# Reading an antibody interface on a FeoA-like protein

The surface this antibody Fv covers is made mostly of loops. It runs from the target's N-terminal stretch across a helical segment and part of a strand, and takes in a loop toward the C terminus. The target is a ferrous iron transporter FeoA-like domain-containing protein from Marispirochaeta, possibly just one domain of it.

Target sequence: MESGINHPDHQLISLADVPPGAEVRIRSLRGGRGMRQRLLDLGVVPGEKIRVIRGGRGMPHVLMVKTSKIMLGHGIVRHILVSLSSSEDPPEEQN

Starting design: VH: QVQLQESGPGLVAPSQSLSITCTVSGFSLTDHNVNWVRQPPGKGLEWLGMIKKSGSTNYNSALKSRLSISKDNSKSQVFLKMNSLHTDDTARYYCARITNRIMSYWGQGTTVTVSS VL: DIVLTQSPASLSASVGETVTITCRASGNLQGYLAWYQQKQGKSPQLLVYYAKFLADGVPSRFSGSGSGTQYSLKINSLQPDDFGSYYCQHSGGKSWTFGGGTKLEIK

This is the structural model for those sequences.
Amino acid sequence: MESGINHPDHQLISLADVPPGAEVRIRSLRGGRGMRQRLLDLGVVPGEKIRVIRGGRGMPHVLMVKTSKIMLGHGIVRHILVSLSSSEDPPEEQN
Amino acid sequence: QVQLQESGPGLVAPSQSLSITCTVSGFSLTDHNVNWVRQPPGKGLEWLGMIKKSGSTNYNSALKSRLSISKDNSKSQVFLKMNSLHTDDTARYYCARITNRIMSYWGQGTTVTVSS
Amino acid sequence: DIVLTQSPASLSASVGETVTITCRASGNLQGYLAWYQQKQGKSPQLLVYYAKFLADGVPSRFSGSGSGTQYSLKINSLQPDDFGSYYCQHSGGKSWTFGGGTKLEIK
């Protein structure tokens, strides 16, 4: 915008590449109608903030969505595009 | 537009205290954490500590006994205080905004010289 | 606390060359590794975050890679504007850590 050269606030990245502990905002869901509907039913919707609890290549991702933990396979999480939250703090247990 | 600007004393005598103010604009201190980082002349970057949007703090363990970080959200100011100064504390001091554990916005820094 | 060891400490290269700077960690960083560029007399500027993502406005000739305890910054087709110091940085816990830095000098 007016400034922010070298800032990541609005860049889109795949949820599959987000490190554990990060809080991100869902921006879009790629994939077919069926997969999109399943994700929406789980609360994985554009605009929602989520936190990655556990993840890694070849491993299922565990997400905190509102108050629920859900588990998604890599084949699904790679289709979820996110941006960084501008107001995220580190989790309290990491202090 | 996001900006951070440090203001400090310039020259300080050993054994005295250092106070530096980071004035921010373009964002709220209730929404973002702020780091303090210093760099001695000709040397690398050293993390000093952070103040979180909640007001809680984390400090570099080697400096913790001498550091205090605080803020005034309504004035958009973050404060660094360091006691018992040594000549080794001569450095350029920076504040930086944190987003998702990333420092994408830095102040220009202010130089503090500790000398008798 | 995590210790980050950068190598080399200094490096000379010609315009057009490709250089690689490494950052080794004393423990798993889980991808919370950033790279900063600092030109002489200036504040540090973010280049790479989460090990591999380029910050907005950073030329694509820069790339970050790595995981776990080993990370690299690669600069393809070195330009005169690329000289300066480079720092890796970890932000995965209560304490944040910088590597010792790499000074890149253009021949």

All structures and binding effects here come from computation, and none is measured. Binder residues are labelled heavy or light and numbered sequentially along each chain. Each variant is built on and compared with the parent, the best design up to that point.

## 1. Light positions 32 and 54

What happens with light p.Tyr32Trp in CDR-L1 and light p.Leu54Thr in CDR-L2?

Result: Predicted binding is about unchanged, and the parent stays. Light Tyr32 packs on target Pro19 and Pro20 and hydrogen-bonds to the backbone of target Pro20 and Ala22. Tryptophan extends the packing to target Gly21 and Ala22 but loses the Ala22 bond, perhaps an even trade. Light Thr54 keeps the backbone bond to target Gln11, and light Asp56 gains a bond to the same residue.

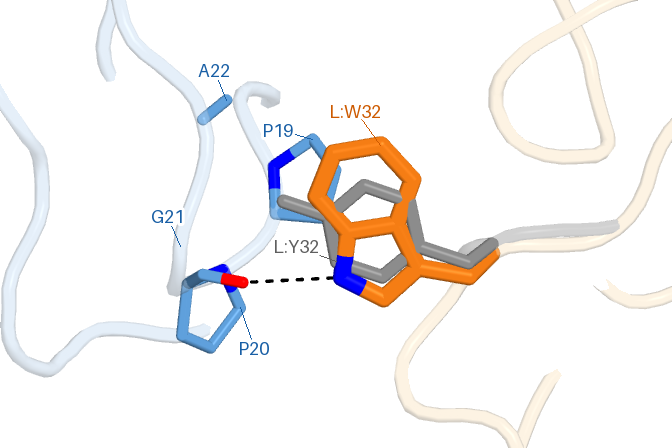
Light p.Tyr32Trp beside target Pro19 to Ala22, with the old side chain gray, the new one orange and target residues blue. These views use one predicted model apiece and draw its polar contacts as dashes; the description keeps to bonds found in a majority of the models.

## 2. Heavy position 100 and light position 50

How does heavy p.Asn100Leu in CDR-H3 fare together with light p.Tyr50Asn in CDR-L2?

Result: The pair is predicted to impair binding severely and is dropped. In the parent, heavy Asn100 hydrogen-bonds to the backbone of target Glu23 and Ser85, while light Tyr50 packs on target Pro19 and Leu84. Leucine has no side-chain hydrogen-bonding group, and asparagine lacks a ring. Either loss could matter, but the variant cannot be placed reliably on the target.

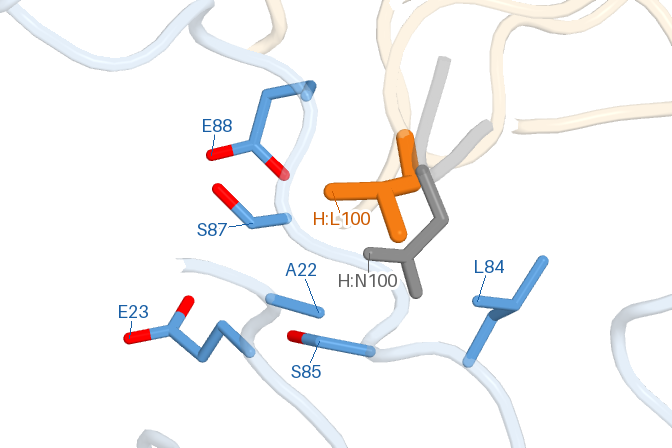
Heavy p.Asn100Leu near target Ala22, Glu23, Leu84 and Ser85.

## 3. Heavy position 100

What does heavy p.Asn100Lys do in CDR-H3?

Result: The predicted effect is strongly negative, so the parent stands. No dependable binding geometry emerges. Losing asparagine's bonds to the backbone of target Glu23 and Ser85 may be costly in this particular parent, although there are no new contacts with which to check that idea.

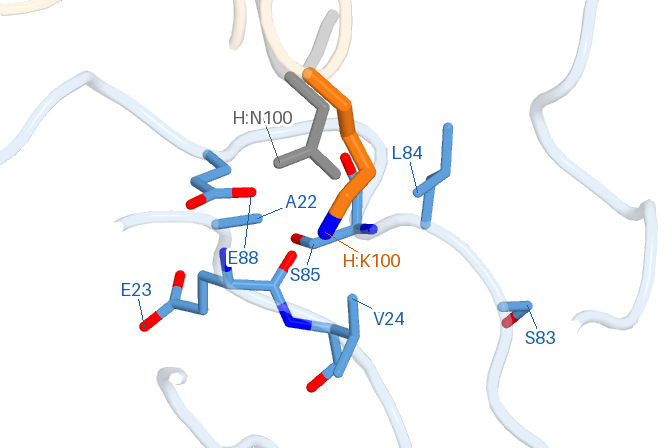
Heavy p.Asn100Lys laid onto the parent's pose, near target Glu23, Leu84 and Ser85.

## 4. Light position 53

What follows from light p.Phe53Ile in CDR-L2?

Result: This variant is a far better predicted binder and becomes the parent. Both side chains pack on target Ile13 and Asp17, while light Lys94 loses its contact with target Asn95. A compact, branched side chain may fit this spot more comfortably than a flat ring, but the contacts do not explain so large a gain.

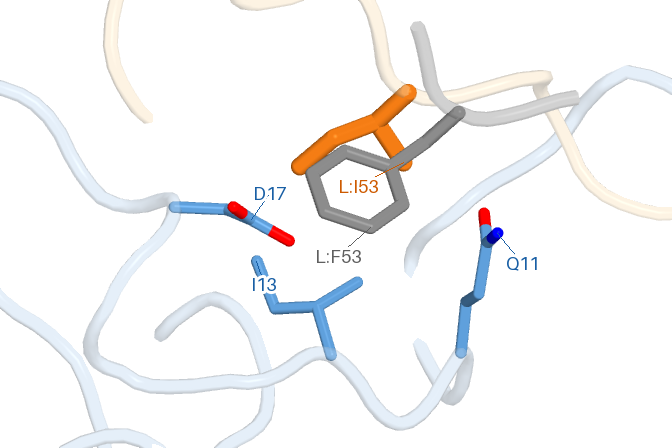
Light p.Phe53Ile with target Gln11, Ile13 and Asp17.

## 5. Heavy positions 101 and 102

How do heavy p.Arg101Phe and p.Ile102Met affect CDR-H3?

Result: Together they are predicted to destabilize the complex greatly, and neither is kept. Heavy Phe101 packs on target Pro91 as well as Pro90, arginine's partner. Heavy Met102 only grazes target Pro8 and Leu84, whereas isoleucine packs on Leu84. That looser fit may contribute, but the swaps are not separated. The loss comes despite new hydrogen bonds from heavy Thr99 to target Asp9 and heavy Asn100 to target Glu88.

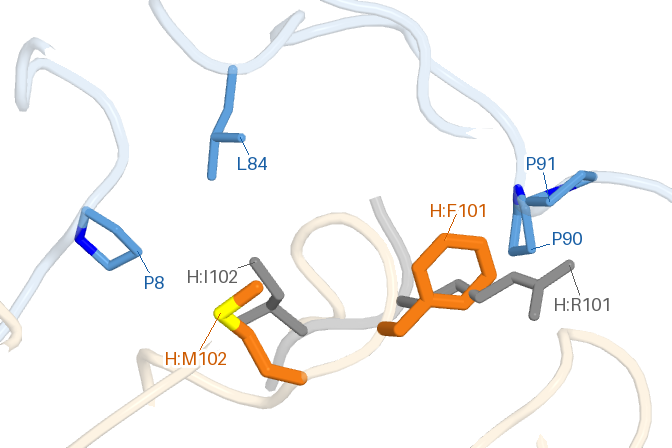
Heavy p.Arg101Phe and p.Ile102Met with target Pro8, Leu84, Pro90 and Pro91.

## 6. Light positions 50 and 53

What comes of light p.Tyr50Ser with p.Ile53Arg, both in CDR-L2?

Result: The variant is a much poorer predicted binder and is set aside. Its placement on the target is uncertain. Serine is probably too short to replace tyrosine against target Pro19 and Leu84, and arginine brings a charge where isoleucine packs on target Ile13 and Asp17. Either could be responsible.

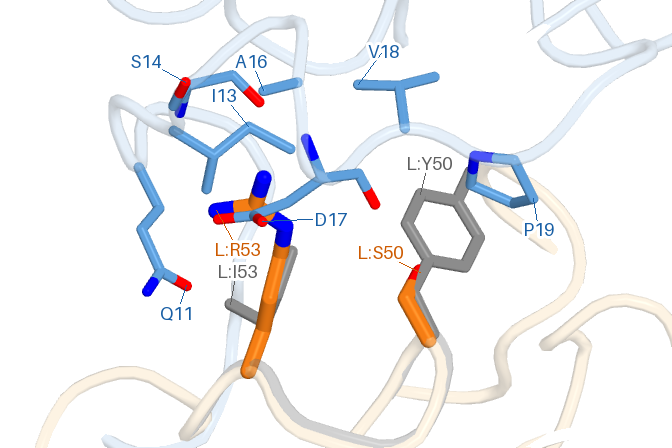
Light p.Tyr50Ser and p.Ile53Arg laid onto the parent's pose, near target Ile13, Asp17 and Pro19.

## 7. Light position 93

Does light p.Gly93Arg in CDR-L3 alter binding?

Result: The predicted effect is neutral, and the parent stays. Glycine just brushes target Glu92, and arginine skims target Asp89 through Glu92 without forming a salt bridge. Heavy Lys53 trades a backbone bond with target Ser87 for packing on target Glu88, and heavy His32 stops packing on target Ser86. Merely placing a positive charge near this acidic tail seems insufficient.

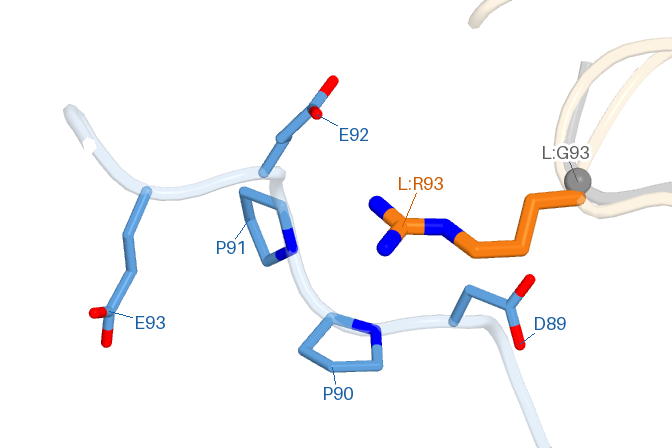
Light p.Gly93Arg beside target Asp89 to Glu93.

## 8. Light position 50

What is the effect of light p.Tyr50Ile in CDR-L2?

Result: This swap is predicted to impair binding sharply and is discarded. Isoleucine keeps target Pro19 but loses target Leu84, which light Tyr49 picks up as the binder shifts. Light Ile53 loses target Asp17, light Asp56 its backbone bond to target Gln11, and heavy His32 its packing on target Ser86. Tyrosine's ring probably provides the reach to span Pro19 and Leu84, a reading consistent with the asparagine and serine variants.

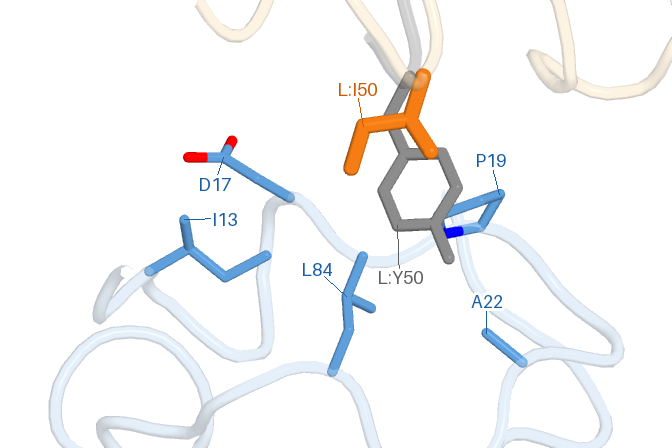
Light p.Tyr50Ile with target Pro19 and Leu84.

## 9. Heavy position 32

How does heavy p.His32Tyr in CDR-H1 compare?

Result: Predicted binding holds level, so histidine stays. It packs on target Ser86 and bonds to that residue's backbone, whereas tyrosine packs on target Ser87. Heavy Thr99 also takes over from heavy Ile102 against target Leu84. These exchanges appear to balance.

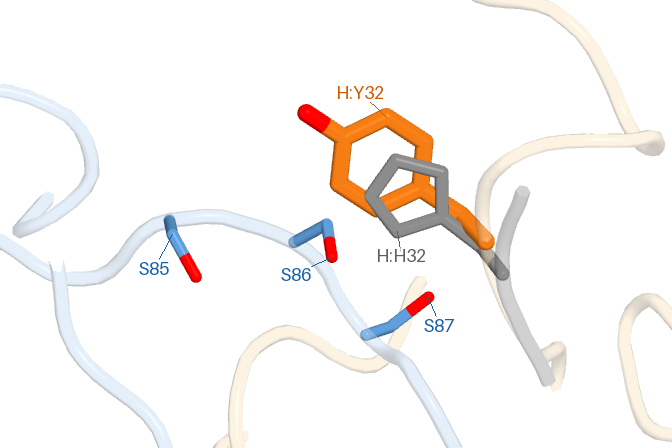
Heavy p.His32Tyr beside target Ser85, Ser86 and Ser87.

## 10. Light position 56

What does light p.Asp56Asn change in CDR-L2?

Result: The variant is an equivalent predicted binder and is not adopted. Asparagine keeps the backbone hydrogen bond to target Gln11 and adds packing on it. A main-chain bond can survive a side-chain change, and the negative charge seems dispensable in this parent.

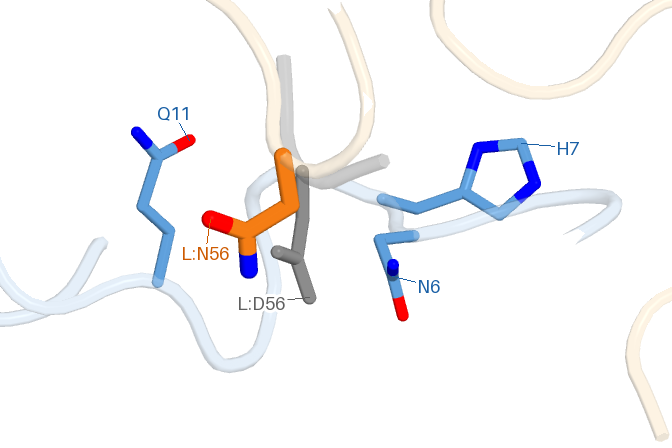
Light p.Asp56Asn with target Asn6, His7 and Gln11.

## 11. Light position 55

How does the complex respond to light p.Ala55Val in CDR-L2?

Result: The swap is predicted to stabilize the complex and is carried forward. Alanine packs on target Asn6, while valine makes only faint contact with target Asn6, His7 and Gln11. Around it, heavy Ser104 gains a hydrogen bond to target His7, and light Asp56 gains packing on Asn6 and a bond to Gln11. Light Leu46 loses its backbone bond to Asn6. Valine's extra bulk may help indirectly, by resettling the target's N-terminal loop.

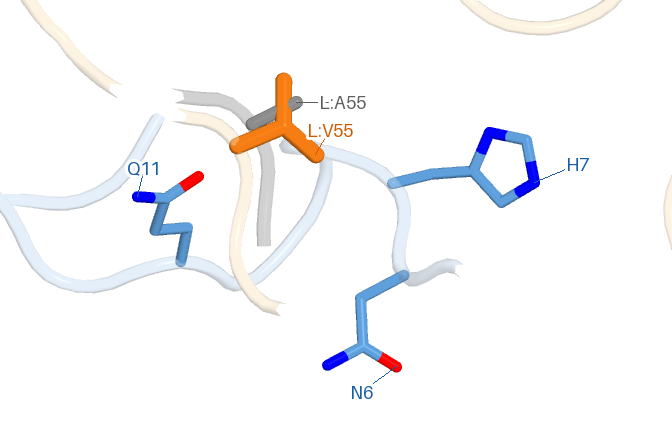
Light p.Ala55Val with target Asn6, His7 and Gln11.

## 12. Heavy position 101

What happens with heavy p.Arg101Met in CDR-H3?

Result: Little change in binding is predicted, and the parent stands. Arginine now only grazes target Glu92 and Gln94, while methionine packs on target Pro90. The charge appears unnecessary here, though this does not settle which swap hurt variant 5.

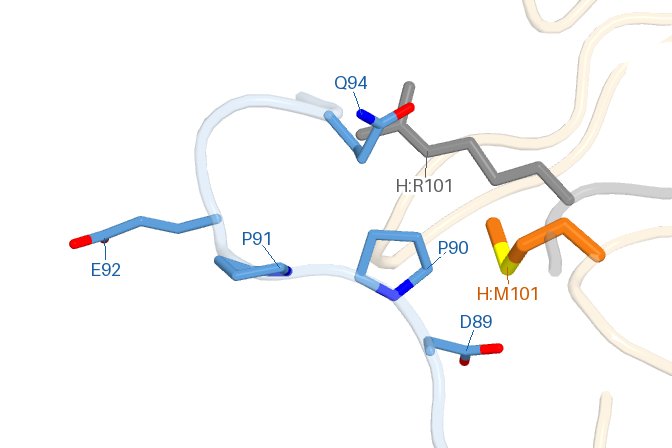
Heavy p.Arg101Met near target Pro90, Glu92 and Gln94.

## 13. Heavy position 31

What follows from heavy p.Asp31Ser in CDR-H1?

Result: The predicted effect is negligible, so aspartate remains. Its packing on target Ser87 gives way to a glancing contact with target Ser86, suggesting that this packing contributes little. Elsewhere, the backbone of light Asp56 still bonds to target Asn6, but no longer to its main chain.

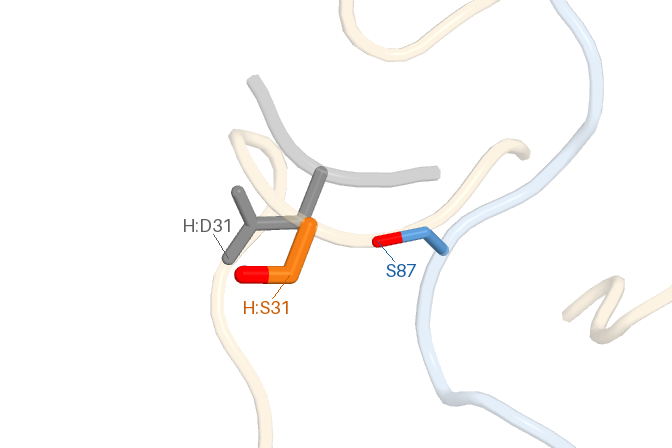
Heavy p.Asp31Ser beside target Ser87.

## 14. Heavy positions 31 and 58

How does heavy p.Asp31Thr in CDR-H1 fare with heavy p.Asn58Tyr in CDR-H2?

Result: Predicted binding is much like the parent's, and neither swap is kept. Threonine, like serine, leaves target Ser87 and just brushes target Ser86, with the same change in the bond between light Asp56 and target Asn6. Heavy position 58 has no lasting target contact before or after.

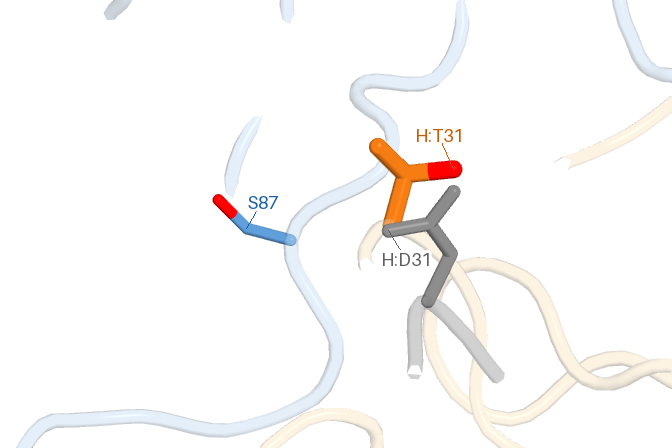
Heavy p.Asp31Thr beside target Ser87.

## 15. Heavy position 58

What does heavy p.Asn58Tyr in CDR-H2 do alone?

Result: It leaves predicted binding essentially unchanged, and the parent stays. Neither side chain engages the target consistently, so the ring probably has nothing to pack on. Light Leu47 and Asp81 pick up contacts with target Met1, without evident benefit.

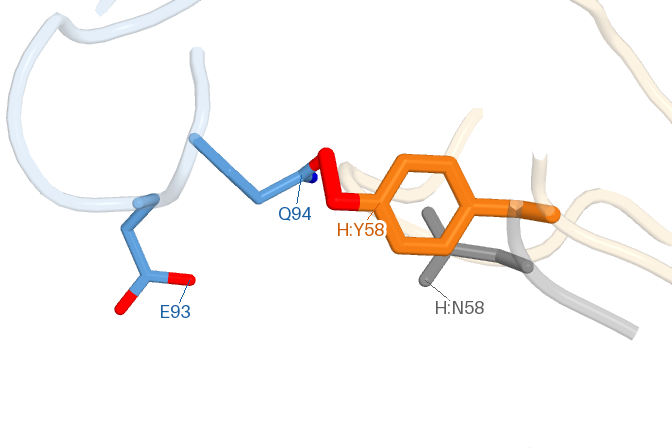
Heavy p.Asn58Tyr with target Glu93 and Gln94.

## 16. Heavy position 32

How does heavy p.His32Tyr behave now that the parent carries light Val55?

Result: The predicted effect is again neutral, and histidine is retained. Packing on target Ser86 replaces a hydrogen bond to its backbone. Heavy Thr99, light Lys39 and light Tyr50 gain packing on target Leu84, Met1 and Val18, respectively. Extra contacts evidently need not improve the prediction.

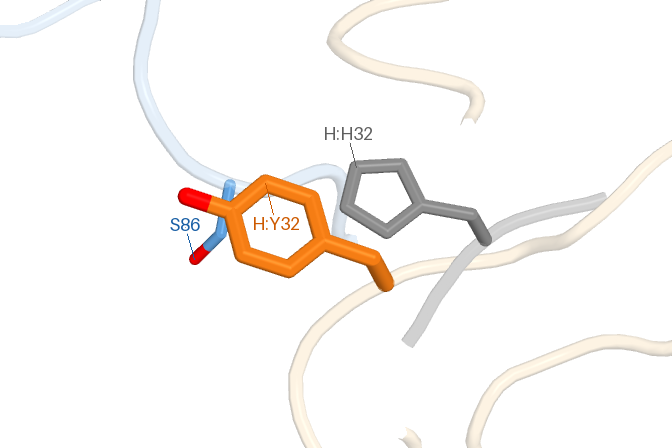
Heavy p.His32Tyr beside target Ser86.

## 17. Heavy positions 99 and 100

What comes of heavy p.Thr99Ile with p.Asn100Lys in CDR-H3?

Result: The pair is predicted to improve binding, and both swaps are kept. Threonine hardly reaches target Ser85 and Ser86, whereas isoleucine packs on target Asp9 and Leu84. Lysine gives up asparagine's bond to the target Ser85 backbone, but forms a salt bridge and a backbone hydrogen bond with target Glu23 and packs on Leu84. Heavy Ser104 loses a backbone bond to target His7.

The same lysine fares very poorly in variant 3. Heavy Ile99 may help position it, but light Ile53 and Val55 are also new since then, so no single swap earns the credit.

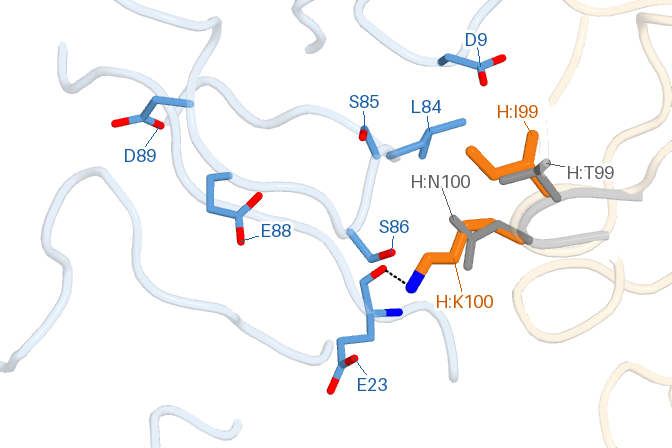
Heavy p.Thr99Ile and p.Asn100Lys with target Asp9, Glu23, Leu84 and Ser85.

## The final design

Variant 17 is the best overall, a far better predicted binder than the start, with a confidently modelled interface. It carries light p.Phe53Ile and p.Ala55Val, plus heavy p.Thr99Ile and p.Asn100Lys.

Final design: VH: QVQLQESGPGLVAPSQSLSITCTVSGFSLTDHNVNWVRQPPGKGLEWLGMIKKSGSTNYNSALKSRLSISKDNSKSQVFLKMNSLHTDDTARYYCARIIKRIMSYWGQGTTVTVSS VL: DIVLTQSPASLSASVGETVTITCRASGNLQGYLAWYQQKQGKSPQLLVYYAKILVDGVPSRFSGSGSGTQYSLKINSLQPDDFGSYYCQHSGGKSWTFGGGTKLEIK

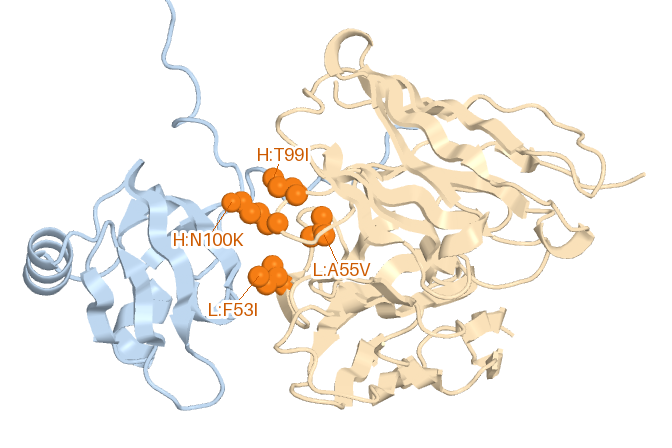
The final complex, with the target pale blue, the binder pale orange and the side chains that differ from the start as orange spheres.

## What this target wants

The predictions favor an interface carried by CDR-L2 and CDR-H3. Light position 50 favors tyrosine, spanning target Pro19 and Leu84. Light 53 favors compact, branched isoleucine against target Ile13 and Asp17, and light 55 favors valine beside target Asn6. Heavy Ile99 and Lys100 are favored as a pair, offering nonpolar packing on target Leu84 and a positive charge for target Glu23.

Other modelled contacts persist without being tested by a swap: salt bridges from heavy Arg97 to target Asp9 and light Lys52 to target Asp17, light Tyr49 against target Pro8 and Gln11, and heavy Ser104 and Tyr105 at target His7. Either tyrosine or tryptophan appears to suit light 32, over target Pro19 and Pro20, while light 54 and 56 supply backbone bonds to the target's N-terminal loop.

The predictions argue against shrinking light Tyr50, introducing heavy Lys100 without its supporting swaps, or combining heavy Phe101 with Met102. The swaps tried at heavy 31, 32 and 58 and light 93, toward the target's C-terminal tail, bring no predicted gain.